Client: My target is a universal stress protein from a Chloroflexia bacterium, and my binder is a 67-residue minibinder.

Target sequence: MEGSYERFIVPVAGTPADDRVLAIVQHLLPAKGATVTLLYVVAVAQSMPLDAELPDDIARGEQALLRAETMARQALGGKRVQMHSELLQARSVGAAVVDEAIERSADAIIMTSSVRRKHGRPTLGETVNYIMLNAPCEVIAVRMAPVDPGLLEMSWR

Starting design: GRHLNRLSLSSPPERALNLAWLIAHHPDNEALWELFNILVGMVSPEERAEVMRELERFQREYREAQQ

Predicted complex (target, then binder):
């Protein structure tokens, strides 16, 4: 009973990687039940108001949430799970995830990461680094297996 | 603070109202309409009626502001 996760934060991207985080949540669910919050964060440039109208970004976010909700019902259906979905607009994606984890008293953030390149150097990216360093709870990250660069534009997993 | 760093939309009626606002202000964005139709299918008939009334109001107000 001790060490059970009761409140999950799941940032989603609208990609097949979301399946991986939901599978991890499925394995970690306690018998007594849990709350799962799916988050999509629309990044807003510093030069814009926080409530800027970003129709294309909002559409992508809503699409990602609907996809993730469908997958979550399939993966977690029939279990004692309370599901919440949230679309956020924020200037810092990592900070928004951490702040949401604080607000909801999350026990775990479940996410994926990929190796990216910035100025030719490998990195996990600003968002993943921020969450790993600042989250108030456990962070479980799946570093996705590298793909052939020639297939990045054409394949999903 | 935190409140100044993010905006949050959580329930299907709130998300549908946000899309209704964006549709009124960006009427040529077809993706917004597709998503709106999905979300209004997820709310109660009473909530749907309210969201549809707000869409009409937003569209009217936007057209009037353009004149």
């Amino acid at each position: 009973m001790e060490g059970s996760y009761e409140r999950f934060i799941v940032p989603v991207a609208g990609t097949p990687a979301d399946d991986r985080v939901l599978a991890i949540v499925q394995h970690l669910l306690p018998a007594k039940g849990a709350t799962v919050t799916l988050l999509y964060v629309v990044a807003v440039a510093q030069s814009m108001p926080l409530d800027a109208e970003l129709p294309d970004d909002i559409a992508r976010g809503e699409q990602a949430l609907l996809r993730a909700e469908t997958m979550a019902r399939q993966a977690l259906g029939g279990k004692r799970v309370q599901m919440h979905s949230e679309l956020l607009q924020a200037r810092s994606v990592g900070a928004a995830v951490v702040d949401e984890a604080i607000e909801r008293s999350a026990d775990a953030i479940i996410m994926t990461s990929s190796v990216r390149r910035k100025h030719g150097r490998p990195t996990l990216g600003e968002t993943v680094n921020y969450i790993m360093l600042n989250a108030p709870c456990e962070v479980i990250a799946v570093r996705m297996a590298p793909v052939d660069p020639g297939l990045l534009e054409m394949s999903w997993r | 603070g935190r409140h100044l760093n993010r905006l949050s939309l959580s329930s299907p009626p709130e998300r549908a109202l946000n899309l209704a606002w964006l549709i009124a202000h960006h009427p040529d964005n077809e993706a917004l309409w597709e998503l709106f139709n999905i979300l209004v299918g997820m709310v109660s008939p009473e909530e749907r009626a309210e969201v549809m009334r707000e869409l009409e109001r937003f569209q009217r107000e936007y057209r009037e502001a353009q004149q």

How does it sit?

Consultant: All the structures and binding effects I describe are computed predictions, not laboratory measurements. The binder's early strand and loop follow a target strand, with binder L7 and L9 making backbone hydrogen bonds to target Q89 and L87. Binder R6 forms a salt bridge with target E100, and binder R15 with target E62 and E69. Binder W21 and H26 hydrogen-bond to target E53, while binder L35 and I38 lie against the target helix spanning A59 to L66.

Client: The first trial changes the binder from S to R at position 8 and L to M at position 35. How does that alter recognition?

Consultant: Predicted recognition improves, making this the best design so far. Binder S8 hydrogen-bonds to target E86, whereas R8 forms salt bridges with target E86 and E100 and rests on L88, despite the positive R104 nearby. Binder M35 trades target A59 for L66. A long, positive side chain plausibly suits those acids, but neither substitution is tested alone.

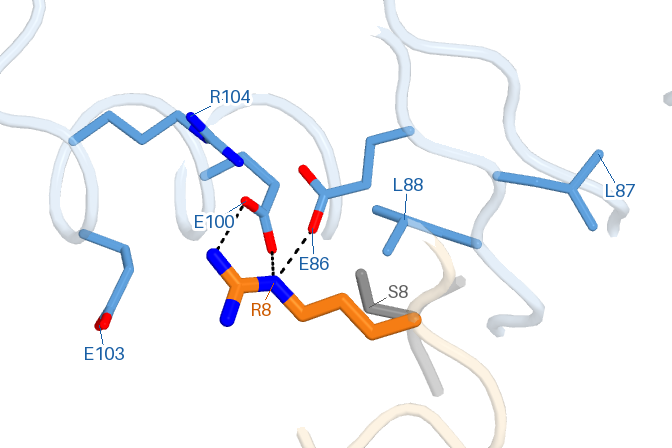
S to R at position 8, with the old side chain gray, the new one orange, and target residues including E86, L88, E100 and R104 blue. The close-ups each come from a single predicted structure, whose polar contacts are dashed; the text follows the consensus of the predictions, so the two can differ.

Client: I'm tempted to drop L to A at position 9 with M to W at position 35. Would I miss a better binder?

Consultant: No, predicted binding declines sharply. In the best design so far, binder L9 lies against target L87, and binder M35 against target E62, Q63 and L66. The variant cannot be placed reliably, so lost packing from alanine or crowding from tryptophan remains conjecture.

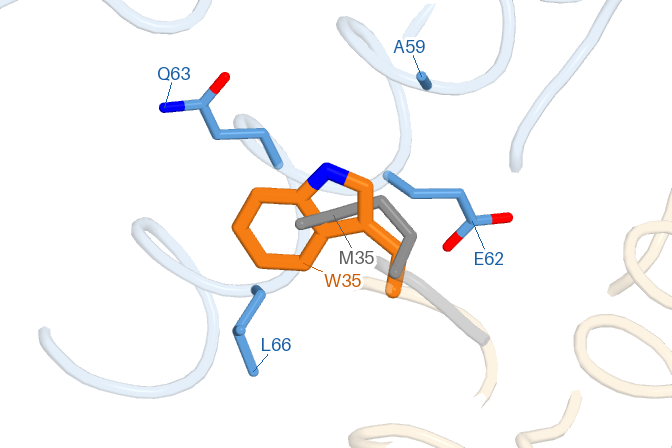
M to W at position 35, with target A59, E62, Q63 and L66.

Client: Statement: N to I at position 18 with H to F at position 26 would impair recognition. True?

Consultant: True, predicted recognition is badly impaired. Binder N18 only grazes target I58, while binder H26 hydrogen-bonds to target E53 and rests on P55. Phenylalanine cannot make that bond, a possible cause, though no dependable arrangement emerges to inspect.

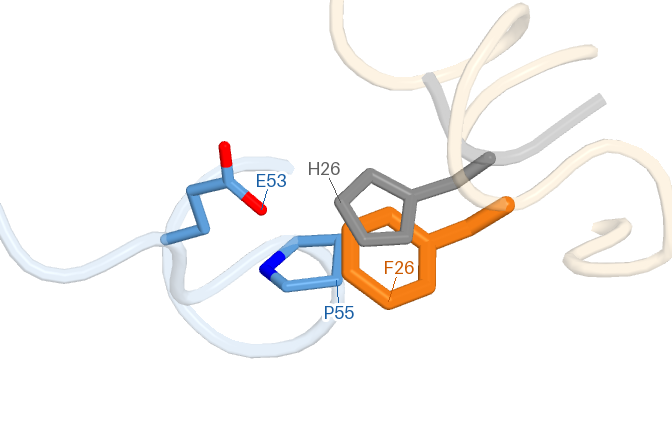
H to F at position 26, with target E53 and P55.

Client: Evaluate L to A at position 4, S to G at position 10, S to T at position 11 and M to R at position 42: better, worse or equivalent?

Consultant: A better binder by prediction, so all four carry forward. Binder M42 skims target L66 and E69, whereas R42 forms a salt bridge with that E69, although target R73 is close. The other three positions make little or no contact before or after. Binder R6 also moves back against target A96, D99 and E100. The new charge pair may help, but its share is unknown.

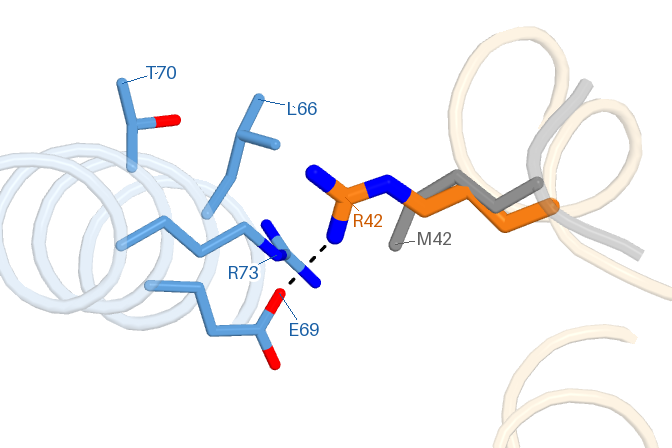
M to R at position 42, with target L66, E69 and R73.

Client: Does combining N to S at position 5, R to L at position 6, L to F at position 7 and R to K at position 42 improve binding?

Consultant: No, it makes predicted binding worse. Binder L6 touches target L88 and A96 but lacks arginine's salt bridges to target D99, E100 and E103. Binder S5 stays peripheral, F7 keeps the backbone bond to target Q89, and binder K42 still pairs with target E69. That makes the lost charge my main suspect.

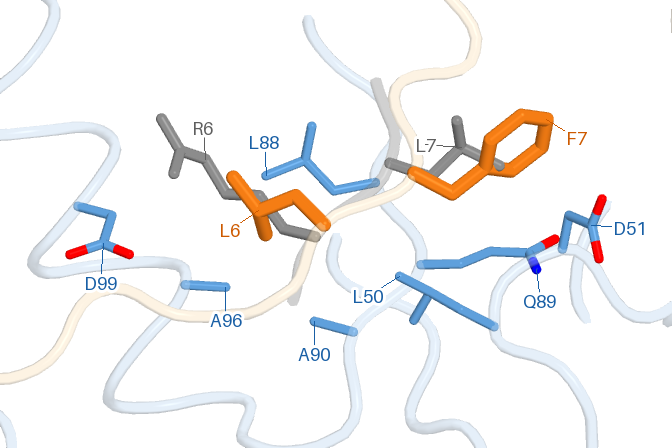
R to L at position 6 and L to F at position 7, with target L50, L88, Q89, A96 and D99.

Client: If R to D at position 6, R to Q at position 15, I to M at position 38 and R to K at position 42 went in, would the complex be more or less stable?

Consultant: Much less stable in the prediction, with no trustworthy placement. Beforehand, binder R6, R15 and R42 all pair with target acids, and binder I38 rests on target L66. Removing two positive charges and adding a negative one probably suits this acidic surface poorly.

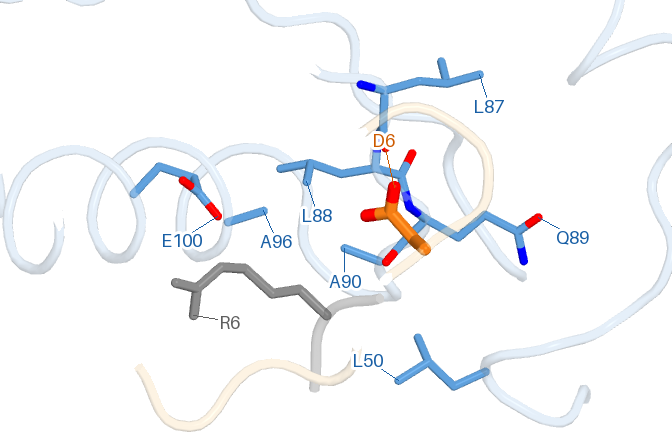
R to D at position 6, with the variant laid onto the earlier pose beside target L88, A96 and E100.

Client: How do G to M at position 1, R to S at position 8, M to N at position 35 and R to M at position 42 alter recognition?

Consultant: Modelled recognition worsens, and the binder shifts. Binder S8 and M42 lose the arginines' salt bridges to target E100, E103 and E69. Binder N35 gains a hydrogen bond to the backbone of target A59, while position 1 still only brushes target D99. The new contacts apparently fail to offset the losses.

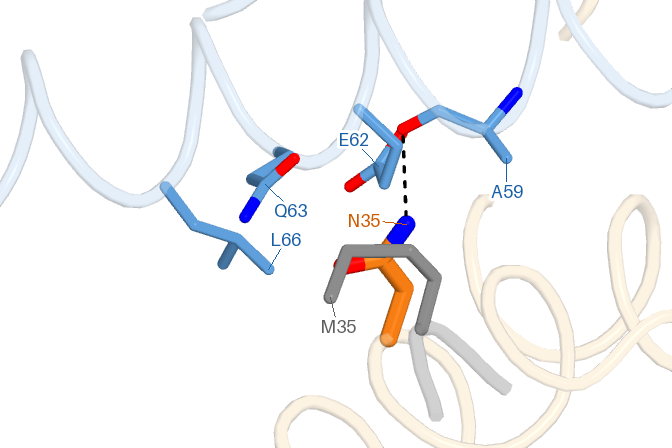
M to N at position 35, with target A59, E62, Q63 and L66.

Client: Would dropping R to Y at position 6 with H to V at position 26 mean missing a better binder?

Consultant: No, expected binding falls steeply, and the variant's position is uncertain. Tyrosine cannot reproduce binder R6's salt bridges, nor valine binder H26's hydrogen bond to target E53. Either loss could matter.

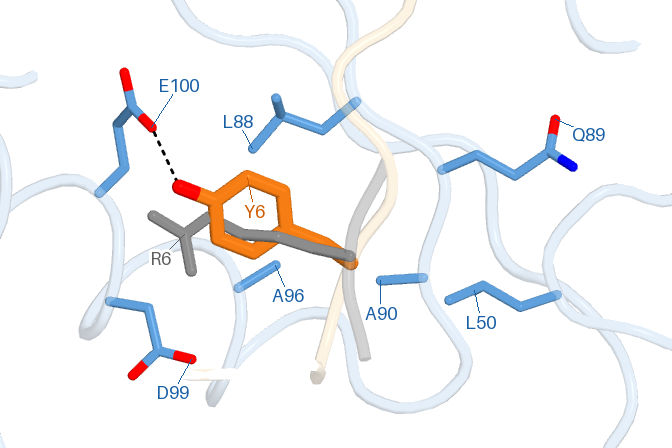
R to Y at position 6, with target A96, D99 and E100.

Client: Statement: R to T at position 8, L to S at position 9, E to S at position 14 and V to A at position 51 would impair recognition. True?

Consultant: True, predicted recognition suffers greatly. Binder T8 loses the salt bridges to target E100 and E103, and binder S9 loses both packing and the backbone bond with target L87. That suggests a loosened hold on the target strand. Binder positions 14 and 51 have no lasting target contact either way.

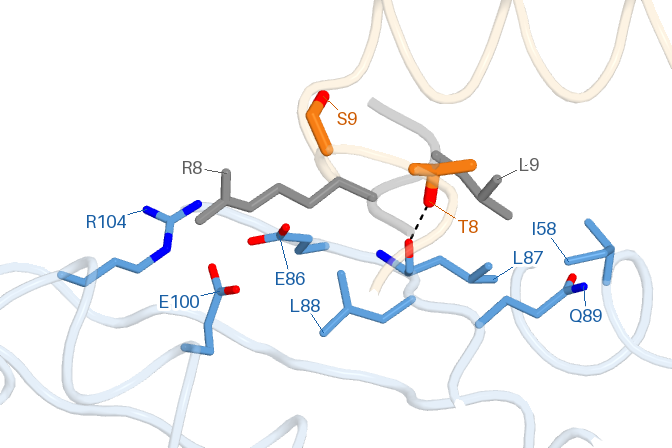
R to T at position 8 and L to S at position 9, with target E86, L87, L88 and E100.

Client: Evaluate H to D at position 3, N to I at position 5, N to F at position 18 and H to R at position 25: better, worse or equivalent?

Consultant: Better, as predicted, and all four join the best design so far. Each replaces a glancing contact. Binder D3 makes a salt bridge and backbone bond with target R91. Binder I5 lies against target L50 and D51 and bonds to Q89's backbone. Binder F18 covers the hydrophobic target I58, and binder R25 pairs with target E53. None can take sole credit.

The binder also shifts: its R6 now pairs with target E86 and E100, its L7 bonds to target L87, and its R8 reaches target E62 and S85.

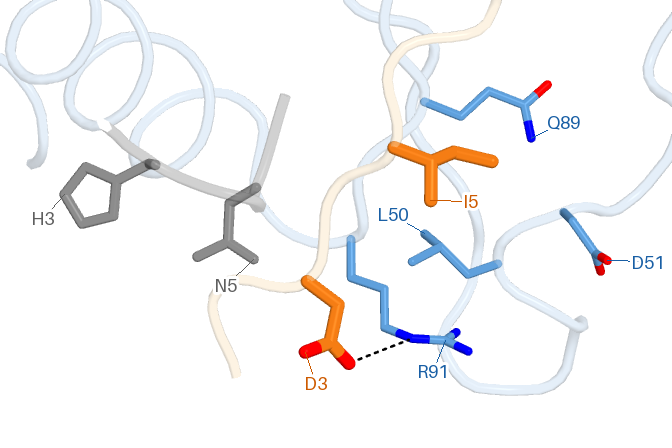
N to I at position 5 and H to D at position 3, with the old binder laid onto the new pose beside target L50, D51, Q89 and R91.

Client: Does D to T at position 3 with W to F at position 21 improve binding?

Consultant: No, the prediction is roughly neutral, so neither is kept. Binder T3 gives up target R91 but touches target A95 and hydrogen-bonds to D99, perhaps compensating. Binder F21 retains little of tryptophan's contact with target E53.

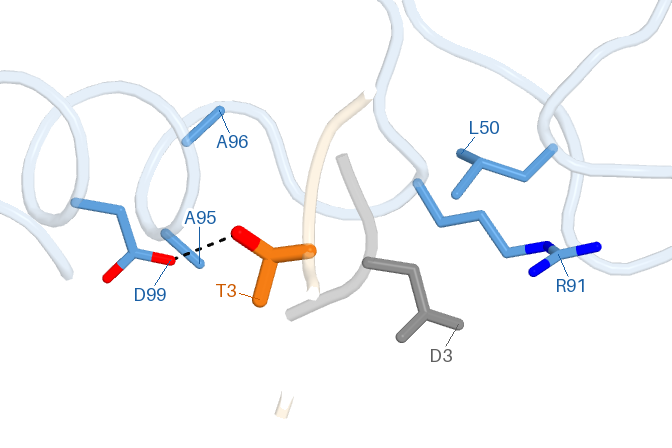
D to T at position 3, with target R91, A95 and D99.

Client: With L to Q at position 7 and L to W at position 32, would the complex be more or less stable?

Consultant: Far less stable by prediction, without a reliable pose. Binder L7 nestles among target I58, L87, L88 and Q89, and binder L32 against target P55 and A59. Glutamine may be too polar for the first site, or tryptophan too large for the second.

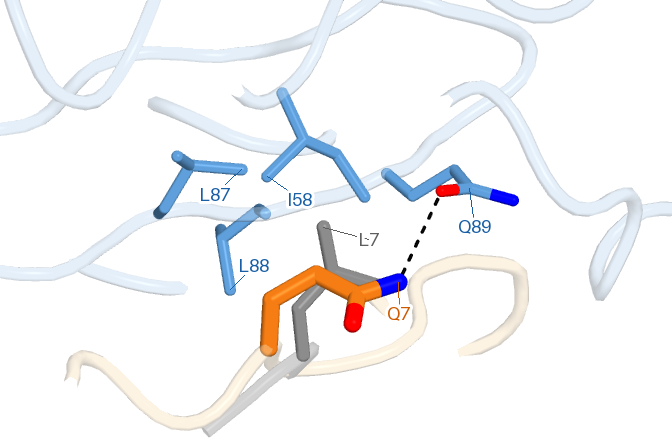
L to Q at position 7, with target I58, L87, L88 and Q89.

Client: How do R to K at position 6 and I to Y at position 38 alter recognition?

Consultant: Computed recognition worsens greatly. Binder K6 keeps target E86 and L88 but loses E100. Binder Y38 still touches target L66, yet binder R42 loses its bridge to target E69. Arginine's broader charged tip may span two acids better, and tyrosine may disturb its neighbour.

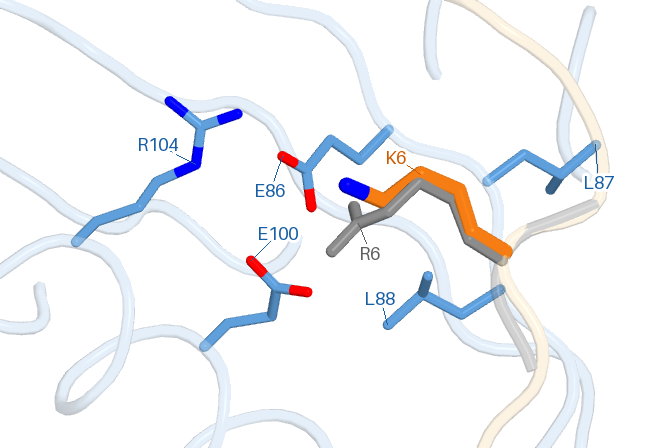
R to K at position 6, with target E86, L88 and E100.

Client: Suppose I drop R to N at position 2, R to V at position 8, L to Q at position 22 and R to K at position 42. Would I miss a better binder?

Consultant: No, predicted binding declines. Binder N2 trades target A95 and Y130 for D99. Binder V8 gains a backbone bond to target L87 but loses E62 and S85. Binder Q22 keeps target I58 but loses E53 and P55, and binder K42 loses the bridge to target E69. Any of these could contribute.

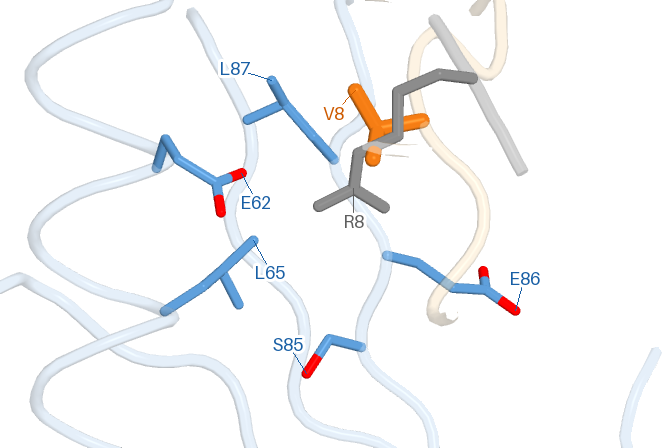
R to V at position 8, with target E62, S85 and L87.

Client: Statement: R to K at position 8 with L to I at position 22 would impair recognition. True?

Consultant: True, and severely so in the prediction. Binder K8 loses arginine's bonds to target E62 and S85, and binder I22 loses contact with target E53. Binder D3's salt bridge to target R91 also goes. Charge and hydrophobicity are conserved, so shape and hydrogen-bonding geometry probably matter.

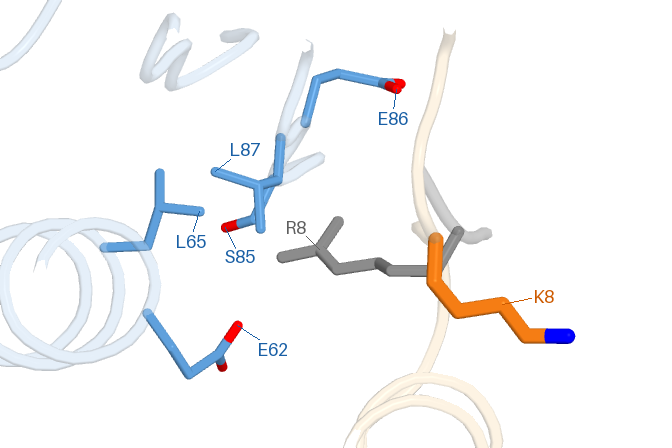
R to K at position 8, with target E62, S85 and L87.

Client: Evaluate R to L at position 2, R to A at position 6, R to P at position 25 and L to I at position 39: better, worse or equivalent?

Consultant: A far worse binder, as modelled. Binder L2 loses target A95 and Y130, while binder A6 and P25 lose salt bridges to target E86, E100 and E53. Proline may also distort the first helix. Binder I39 settles against target E62, but the pose shifts and binder D3 leaves target R91.

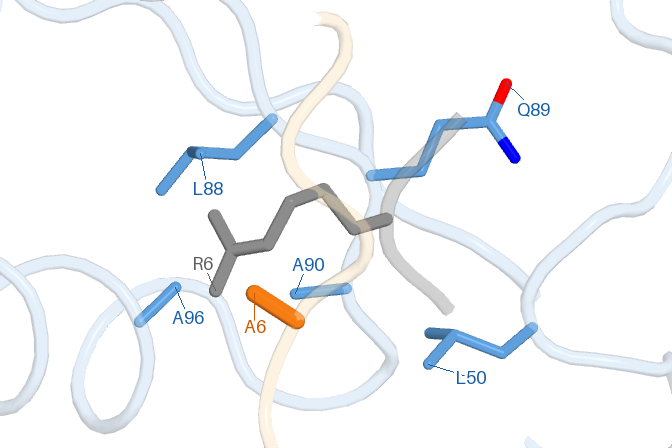
R to A at position 6, with the old binder laid onto the new pose beside target L88, Q89 and A96.

Client: Which design is best overall?

Consultant: The one from trial 10, which also carries the substitutions of trials 1 and 4. It is predicted to bind far better than the start, with a confidently modelled interface.

Final design: GRDAIRLRLGTPPERALFLAWLIARHPDNEALWEMFNILVGRVSPEERAEVMRELERFQREYREAQQ

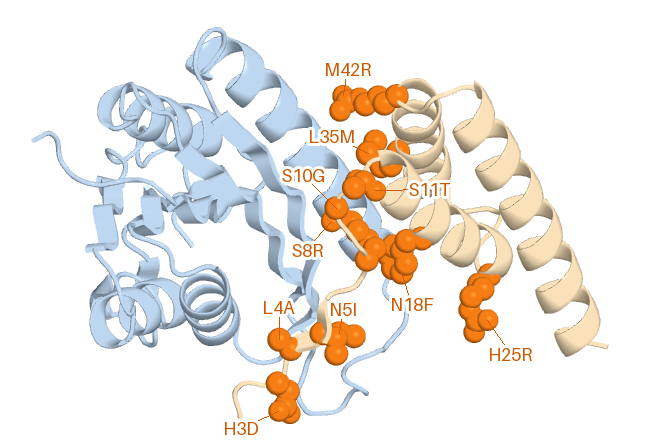
The final complex, with the target pale blue, the binder pale orange, and side chains that differ from the start as orange spheres.

Client: What does this target want from a binder?

Consultant: The predictions favor arginines facing its acids, at binder positions 6, 8, 15, 25 and 42. They favor backbone pairing along target L87 to R91 through binder positions 3, 5 and 7, with hydrophobic side chains at 5 and 7 and some latitude at 3. Binder F18, L22, L32, M35 and I38 supply nonpolar packing along the target helix, and binder H26 a hydrogen bond to target E53.

They disfavor removing those positive charges, assuming lysine can replace arginine, making binder positions 7, 9 or 22 polar, or putting proline at 25. Variants that replace binder H26 with a nonpolar residue, or put large aromatics at 32, 35 or 38, also fare badly. Because every trial combines substitutions, each preference for a single position remains an inference.